The target was a bacterial 8-oxo-dGTP diphosphatase.

Target sequence: MKKEINVVGAVLVKENKILCCQRGPGRSLAYLWEFPGGKIEVGETKIDALARELKEELKISVSIEKNEFAFCRFDYDFGVVHLTTFICHLIDGEPELTEHIAIKWLEPKDIGELDWETADLPTVSKIVQEGIR

Starting minibinder: QDVASVLKEFAEEGDPELRFAYQEAAQMLESKDESDRRIAVTIFELLLRRFERRGKEKTPVYRQIRAQYERAKRMHEQ

Folding the sequences together gives this model.
Amino acid sequence: MKKEINVVGAVLVKENKILCCQRGPGRSLAYLWEFPGGKIEVGETKIDALARELKEELKISVSIEKNEFAFCRFDYDFGVVHLTTFICHLIDGEPELTEHIAIKWLEPKDIGELDWETADLPTVSKIVQEGIR
Amino acid sequence: QDVASVLKEFAEEGDPELRFAYQEAAQMLESKDESDRRIAVTIFELLLRRFERRGKEKTPVYRQIRAQYERAKRMHEQ
Repeated sequence: MKKEINVVGAVLVKENKILCCQRGPGRSLAYLWEFPGGKIEVGETKIDALARELKEELKISVSIEKNEFAFCRFDYDFGVVHLTTFICHLIDGEPELTEHIAIKWLEPKDIGELDWETADLPTVSKIVQEGIR
Repeated sequence: QDVASVLKEFAEEGDPELRFAYQEAAQMLESKDESDRRIAVTIFELLLRRFERRGKEKTPVYRQIRAQYERAKRMHEQ
């Protein structure tokens, strides 16, 4: 049986725009765009994990909507990845580039123009189809 | 063409991670939730764009994604 890997990601909203983050050159899948987030650690809820990851990666604090925005399951050779994404709203700070080489704030109609990491495609599609409100 | 055959073709085209997005979209087309079916249409569209950006429009995988996109559009319109 493959490992089960639970991951969370943020659809961070400001003024009807969504934060899109670009991966750096020293990482696999360099230059692809992604939603910020990471693995859920032992003892964490999904929301706790996402808050921790956003503080670590972007130095920001957010409110996280309790309803899950999108979910997908990817059966990779190394393990089964479960990605859950949440709509988030900025409380404090401005996104800092720590691990990413670029950010963009884009409206829902425009995010499909970026070259996204594969795991984020279902979330991107839902944003394009449904918006964020 | 069955899902296993299409997934194998993704691996042969050198971007095996895309097979998972294809599989997710194909599964969503079978959902009774119209929202899921609309999301599937857009996933197929995004996959087509990715192949087009890389000049891979003439591959068997692209043709399969195109077929699913057209099927998904017909289901969505109903």

All structures and binding outcomes here were computed, not measured.

## Variant 1

Replacing binder alanine 21 with lysine, threonine 42 with arginine and arginine 54 with lysine left predicted binding comparable to the start, which remained the current lead. Originally, Ala21 had grazed the target, Thr42 had hydrogen-bonded to target Gln129, and Arg54 had formed a salt bridge with target Asp115. The variant could not be placed reliably, so its contacts were unknown.

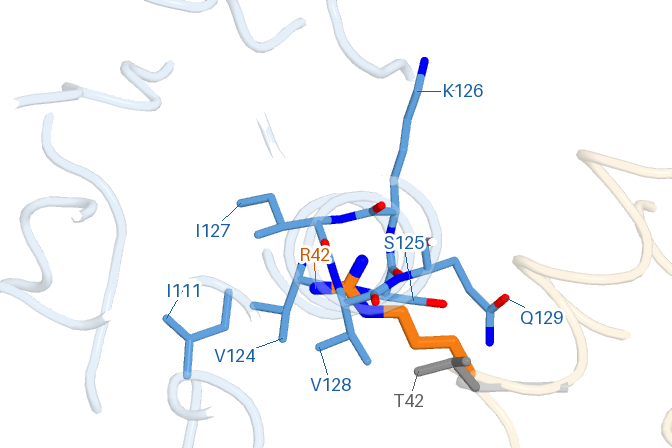
Threonine 42 to arginine, overlaid on the earlier pose near target Ser125 and Gln129, with the old side chain gray, the new orange and the target's residues blue. In every panel, a dashed line is a polar contact in that particular model; the text goes by what most predictions agree on, which may be fewer bonds.

## Variant 2

With glutamate 17 to leucine and arginine 54 to phenylalanine, predicted binding weakened. Binder Glu17 had rested against target Tyr76 and Thr118. The new pose was uncertain, though phenylalanine could not have kept the salt bridge to target Asp115.

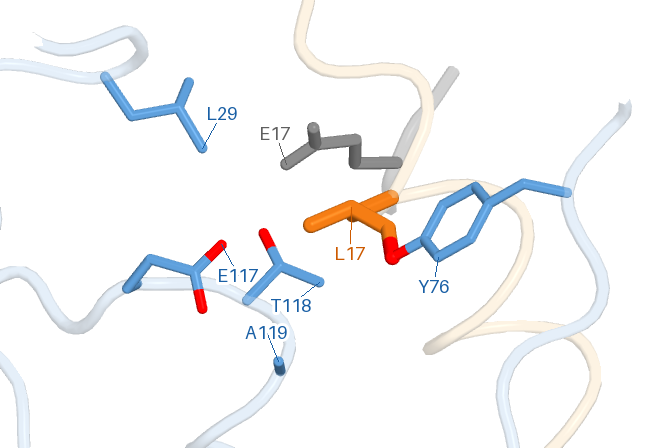
Glutamate 17 to leucine, near target Tyr76 and Thr118.

## Variant 3

Changing arginine 38 to glutamine, threonine 42 to tyrosine and arginine 50 to tyrosine decreased predicted affinity. Binder Arg38 and Thr42 had met target Gln129, while Arg50 had hydrogen-bonded to target Trp116 and Thr118. Two bulky rings may have fitted poorly, but no dependable pose emerged to check this.

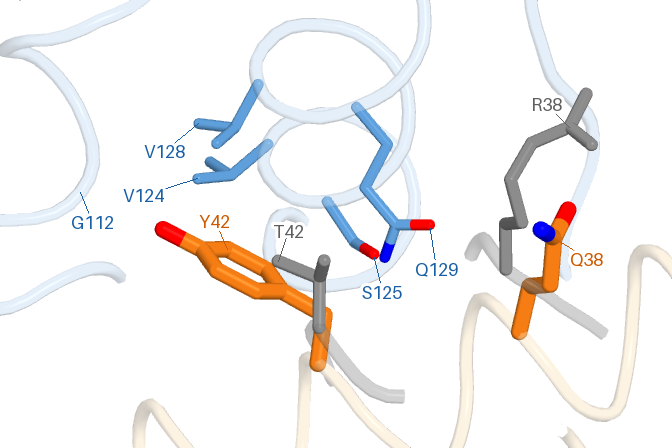
Threonine 42 to tyrosine and arginine 38 to glutamine, near target Ser125 and Gln129.

## Variant 4

Leucine 18 to valine, phenylalanine 20 to leucine and serine 35 to aspartate were a probable wash in the prediction and were not kept. Binder Val18 lost target Thr118, Leu20 retained only target Tyr76, and Asp35 put a like charge beside target Glu130 in place of a hydrogen bond. New hydrogen bonds from binder Glu17 to target Thr118 may have compensated.

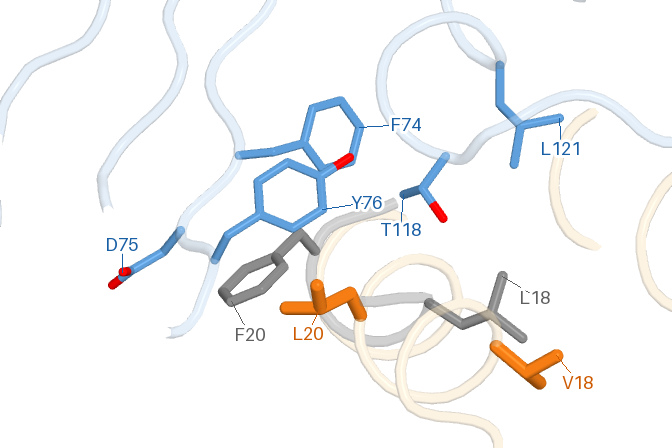
Phenylalanine 20 to leucine and leucine 18 to valine, near target Phe74, Tyr76 and Thr118.

## Variant 5

For isoleucine 39 to threonine with leucine 46 to isoleucine, the computed verdict was weaker binding. Binder Ile39 had touched target Ser125 and Lys126, and Leu46 had nestled among target Gly112, Leu121, Val124 and Ser125. Altered polarity and branching could have disturbed that fit, although the new arrangement was unresolved.

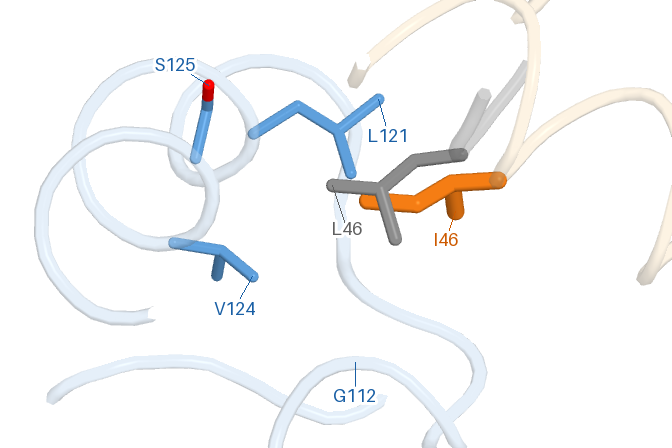
Leucine 46 to isoleucine, near target Leu121 and Val124.

## Variant 6

Arginine 19 to glutamate, glutamate 24 to arginine and serine 35 to alanine reduced predicted engagement. No trustworthy pose resulted, but the replacements ruled out binder Arg19's salt bridge to target Asp77 and Ser35's side-chain hydrogen bond to target Glu130. Binder Glu24 had only brushed target Arg73.

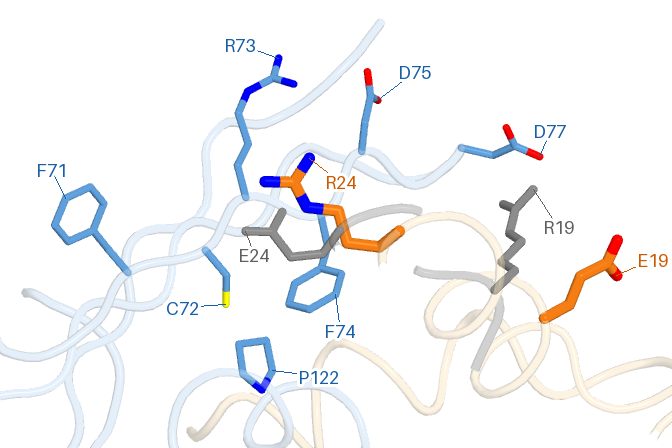
Glutamate 24 to arginine and arginine 19 to glutamate, near target Arg73 and Asp77.

## Variant 7

With phenylalanine 20 to glycine, alanine 21 to glutamine and isoleucine 39 to valine, modelled binding strength fell. Glycine removed the ring that had covered target Phe74, Asp75 and Tyr76, and may have loosened the binder's second helix. With placement uncertain, the cause stayed open.

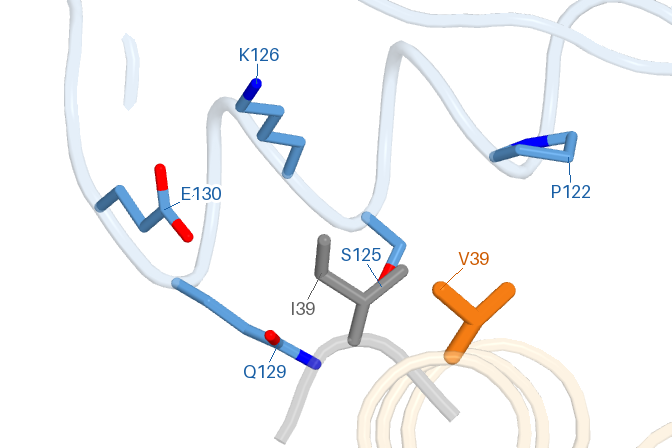
Isoleucine 39 to valine, near target Ser125 and Lys126.

## Variant 8

Changing aspartate 2 to glutamate, alanine 21 to glycine and glutamate 24 to leucine greatly increased predicted affinity, and this variant became the current lead. The binder shifted. Where its Glu24 had hardly reached the target, Leu24 lay against target Cys72, Phe74, Thr118 and Pro122, a largely nonpolar patch that plausibly suited a medium-sized hydrophobic side chain better than a charge.

Binder Gly21 may have allowed a closer approach, while Glu2 made no lasting contact. Binder Glu17 also traded packing for hydrogen bonds to target Thr118. No single replacement could be credited.

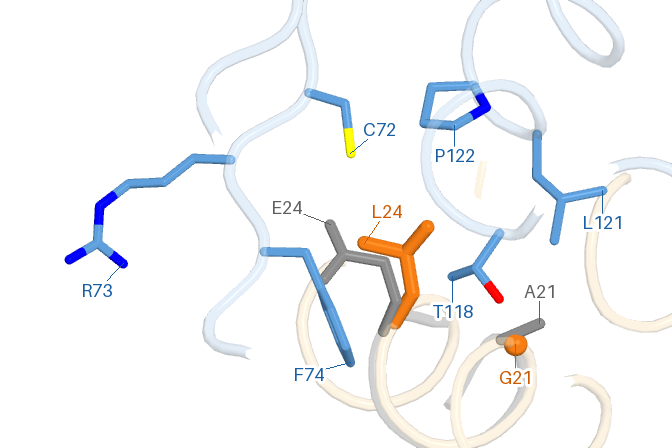
Glutamate 24 to leucine and alanine 21 to glycine, near target Phe74, Thr118 and Pro122, with the old binder overlaid on the new pose.

## Variant 9

Leucine 46 to tyrosine with arginine 50 to lysine was predicted to make little difference, so the current lead stood. In a shifted pose, binder Tyr46 left target Val124 and hydrogen-bonded to the target backbone at Leu114 and Trp116. Binder Lys50 kept the salt bridge to target Asp115 and added backbone hydrogen bonds. These gains may have been offset when binder Arg53 and Arg54 lost their bridges to that aspartate.

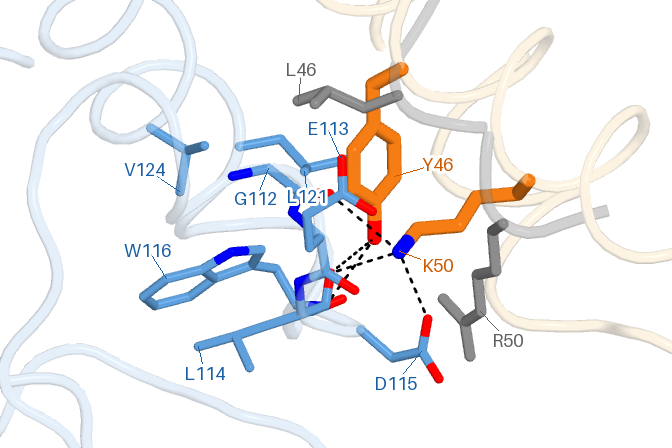
Leucine 46 to tyrosine and arginine 50 to lysine, near target Leu114, Asp115 and Trp116.

## Variant 10

Phenylalanine 20 to threonine with threonine 42 to glycine was computed to stabilize binding, and both were carried forward. Binder Thr20 gave up target Tyr76 but stayed against target Phe74 and Thr118, adding a hydrogen bond to the latter. Binder Gly42 lost the hydrogen bond to target Gln129. Threonine's ability both to pack and to bond may have helped at 20, though the replacements were not tested separately.

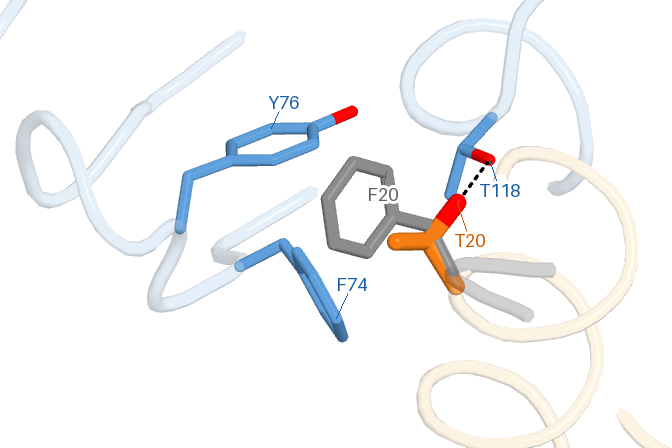
Phenylalanine 20 to threonine, near target Phe74, Tyr76 and Thr118.

## Variant 11

Glutamate 13 to valine, arginine 50 to alanine and glutamate 77 to methionine improved predicted engagement, and all three entered the current lead. The contacts did not explain this. Binder Ala50 surrendered a salt bridge to target Asp115 and a hydrogen bond to the backbone of target Trp116. Binder Val13 had no consistent partner, and Met77 only skimmed target Gln129.

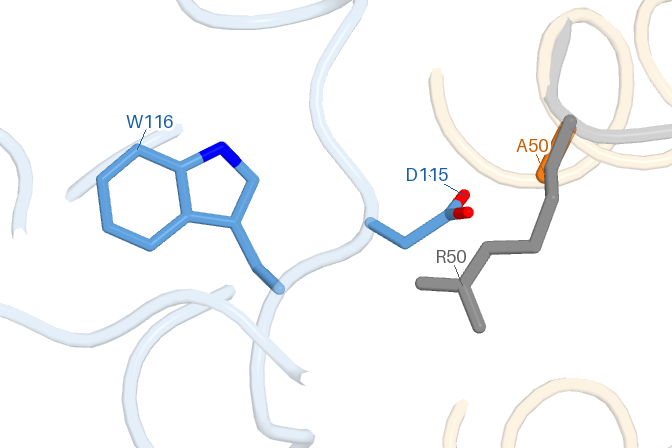
Arginine 50 to alanine, near target Asp115 and Trp116.

## Variant 12

With leucine 24 to phenylalanine, leucine 46 to glutamate and arginine 49 to glutamate, predicted binding fell sharply. Without a reliable pose, the reasons were conjectural. Binder Phe24 may have crowded leucine's patch, Glu46 may have brought charge against target Val124, and Glu49 may have repelled its former salt-bridge partner, target Glu113.

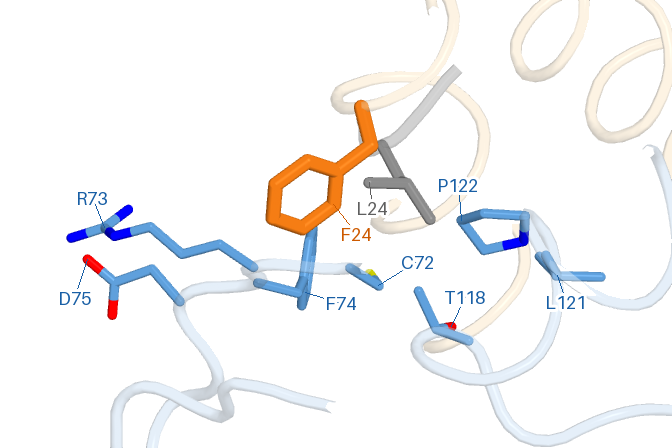
Leucine 24 to phenylalanine, overlaid on the earlier pose near target Cys72, Phe74 and Pro122.

## Variant 13

Changing threonine 20 to valine, glycine 42 to proline and arginine 49 to threonine greatly decreased predicted affinity. Binder Val20 lost target Phe74 and, lacking a hydroxyl, the hydrogen bond to target Thr118. Binder Thr49 lost the bridge to target Glu113. Proline touched target Ser125 but may have strained the binder's third helix.

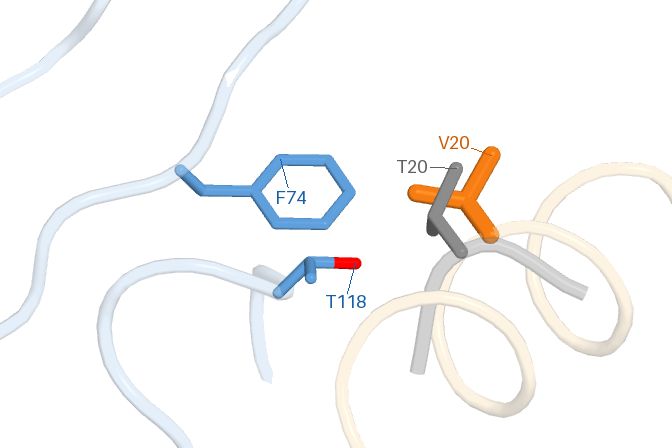
Threonine 20 to valine, near target Phe74 and Thr118.

## Variant 14

Glutamine 1 to serine, lysine 8 to alanine and arginine 49 to lysine came out about even in predicted binding and were not retained. The first two positions had no stable target contact before or after. Binder Lys49 preserved the bridge to target Glu113, suggesting that either positive side chain could serve.

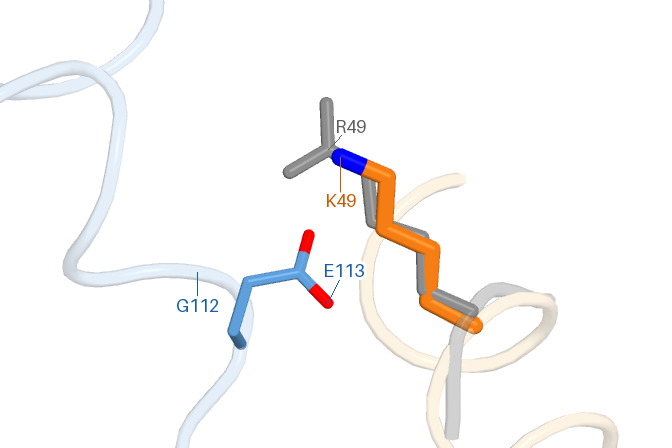
Arginine 49 to lysine, near target Gly112 and Glu113.

## Variant 15

For leucine 46 to glutamine, arginine 49 to phenylalanine and methionine 77 to aspartate, the computed verdict was much weaker binding. Binder Gln46 kept target Val124 but lost Gly112 and Ser125, Phe49 gave up target Glu113, and Asp77 no longer brushed the target. Thinner packing and the missing salt bridge were both plausible causes.

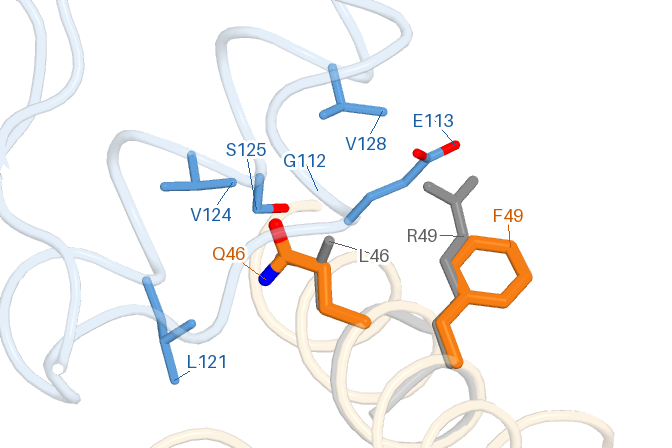
Leucine 46 to glutamine and arginine 49 to phenylalanine, near target Glu113 and Val124.

## Variant 16

Glutamate 9 to glycine, lysine 32 to aspartate and arginine 54 to glutamine left predicted engagement comparable to the current lead, which stood. Binder positions 9 and 32 had no regular partners either way. Binder Gln54 lost the bridge to target Asp115, perhaps tolerably because binder Arg53 also paired with it.

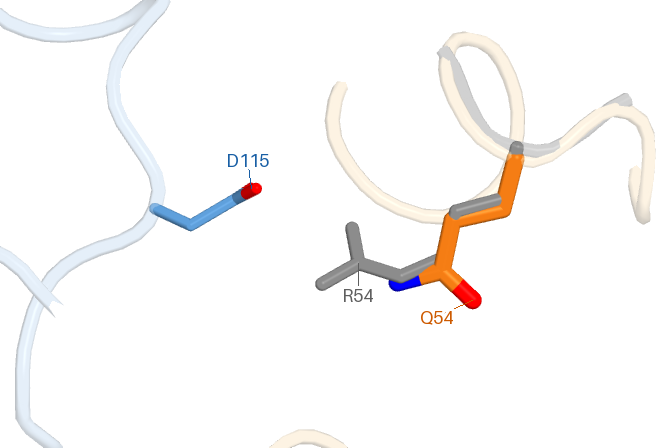
Arginine 54 to glutamine, near target Asp115.

## What the predictions favored

Variant 11 was the best overall, with far better predicted binding than the start. It combined the replacements from variants 8, 10 and 11.

Final sequence: QEVASVLKEFAEVGDPELRTGYQLAAQMLESKDESDRRIAVGIFELLLRAFERRGKEKTPVYRQIRAQYERAKRMHMQ

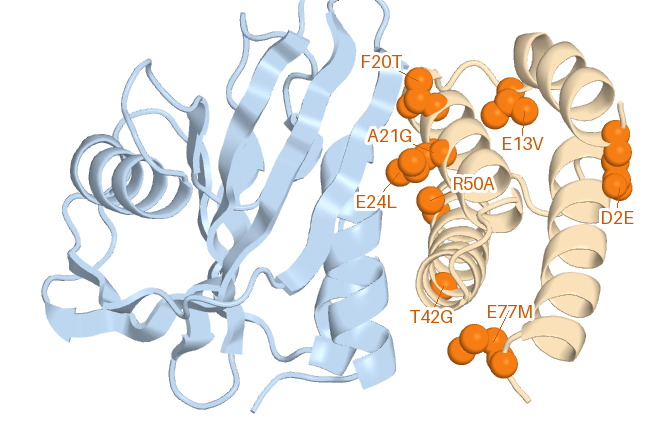
The final complex, with the target pale blue, the binder pale orange and side chains that differ from the start as orange spheres.

Two binder helices carried the confidently modelled interface. On the second helix, the predictions favored leucine at 24 against target Cys72, Phe74 and Pro122, with a tiny residue at 21 and a threonine at 20 that hydrogen-bonded to target Thr118. On the third, they favored aliphatic side chains at 39, 43 and 46 against the target helix around Pro122 and Ser125. They also favored positive charge facing target Glu113 and Asp115, supplied by arginine or lysine at binder position 49 and by binder Arg53, which was never varied. Binder Arg50 and Arg54 appeared dispensable.

The largest predicted losses came in variants that removed the positive charge at 49, always alongside other suspects: glutamate or glutamine at 46, phenylalanine at 24, valine at 20 or proline at 42. None was isolated, but the predictions favored avoiding those combinations.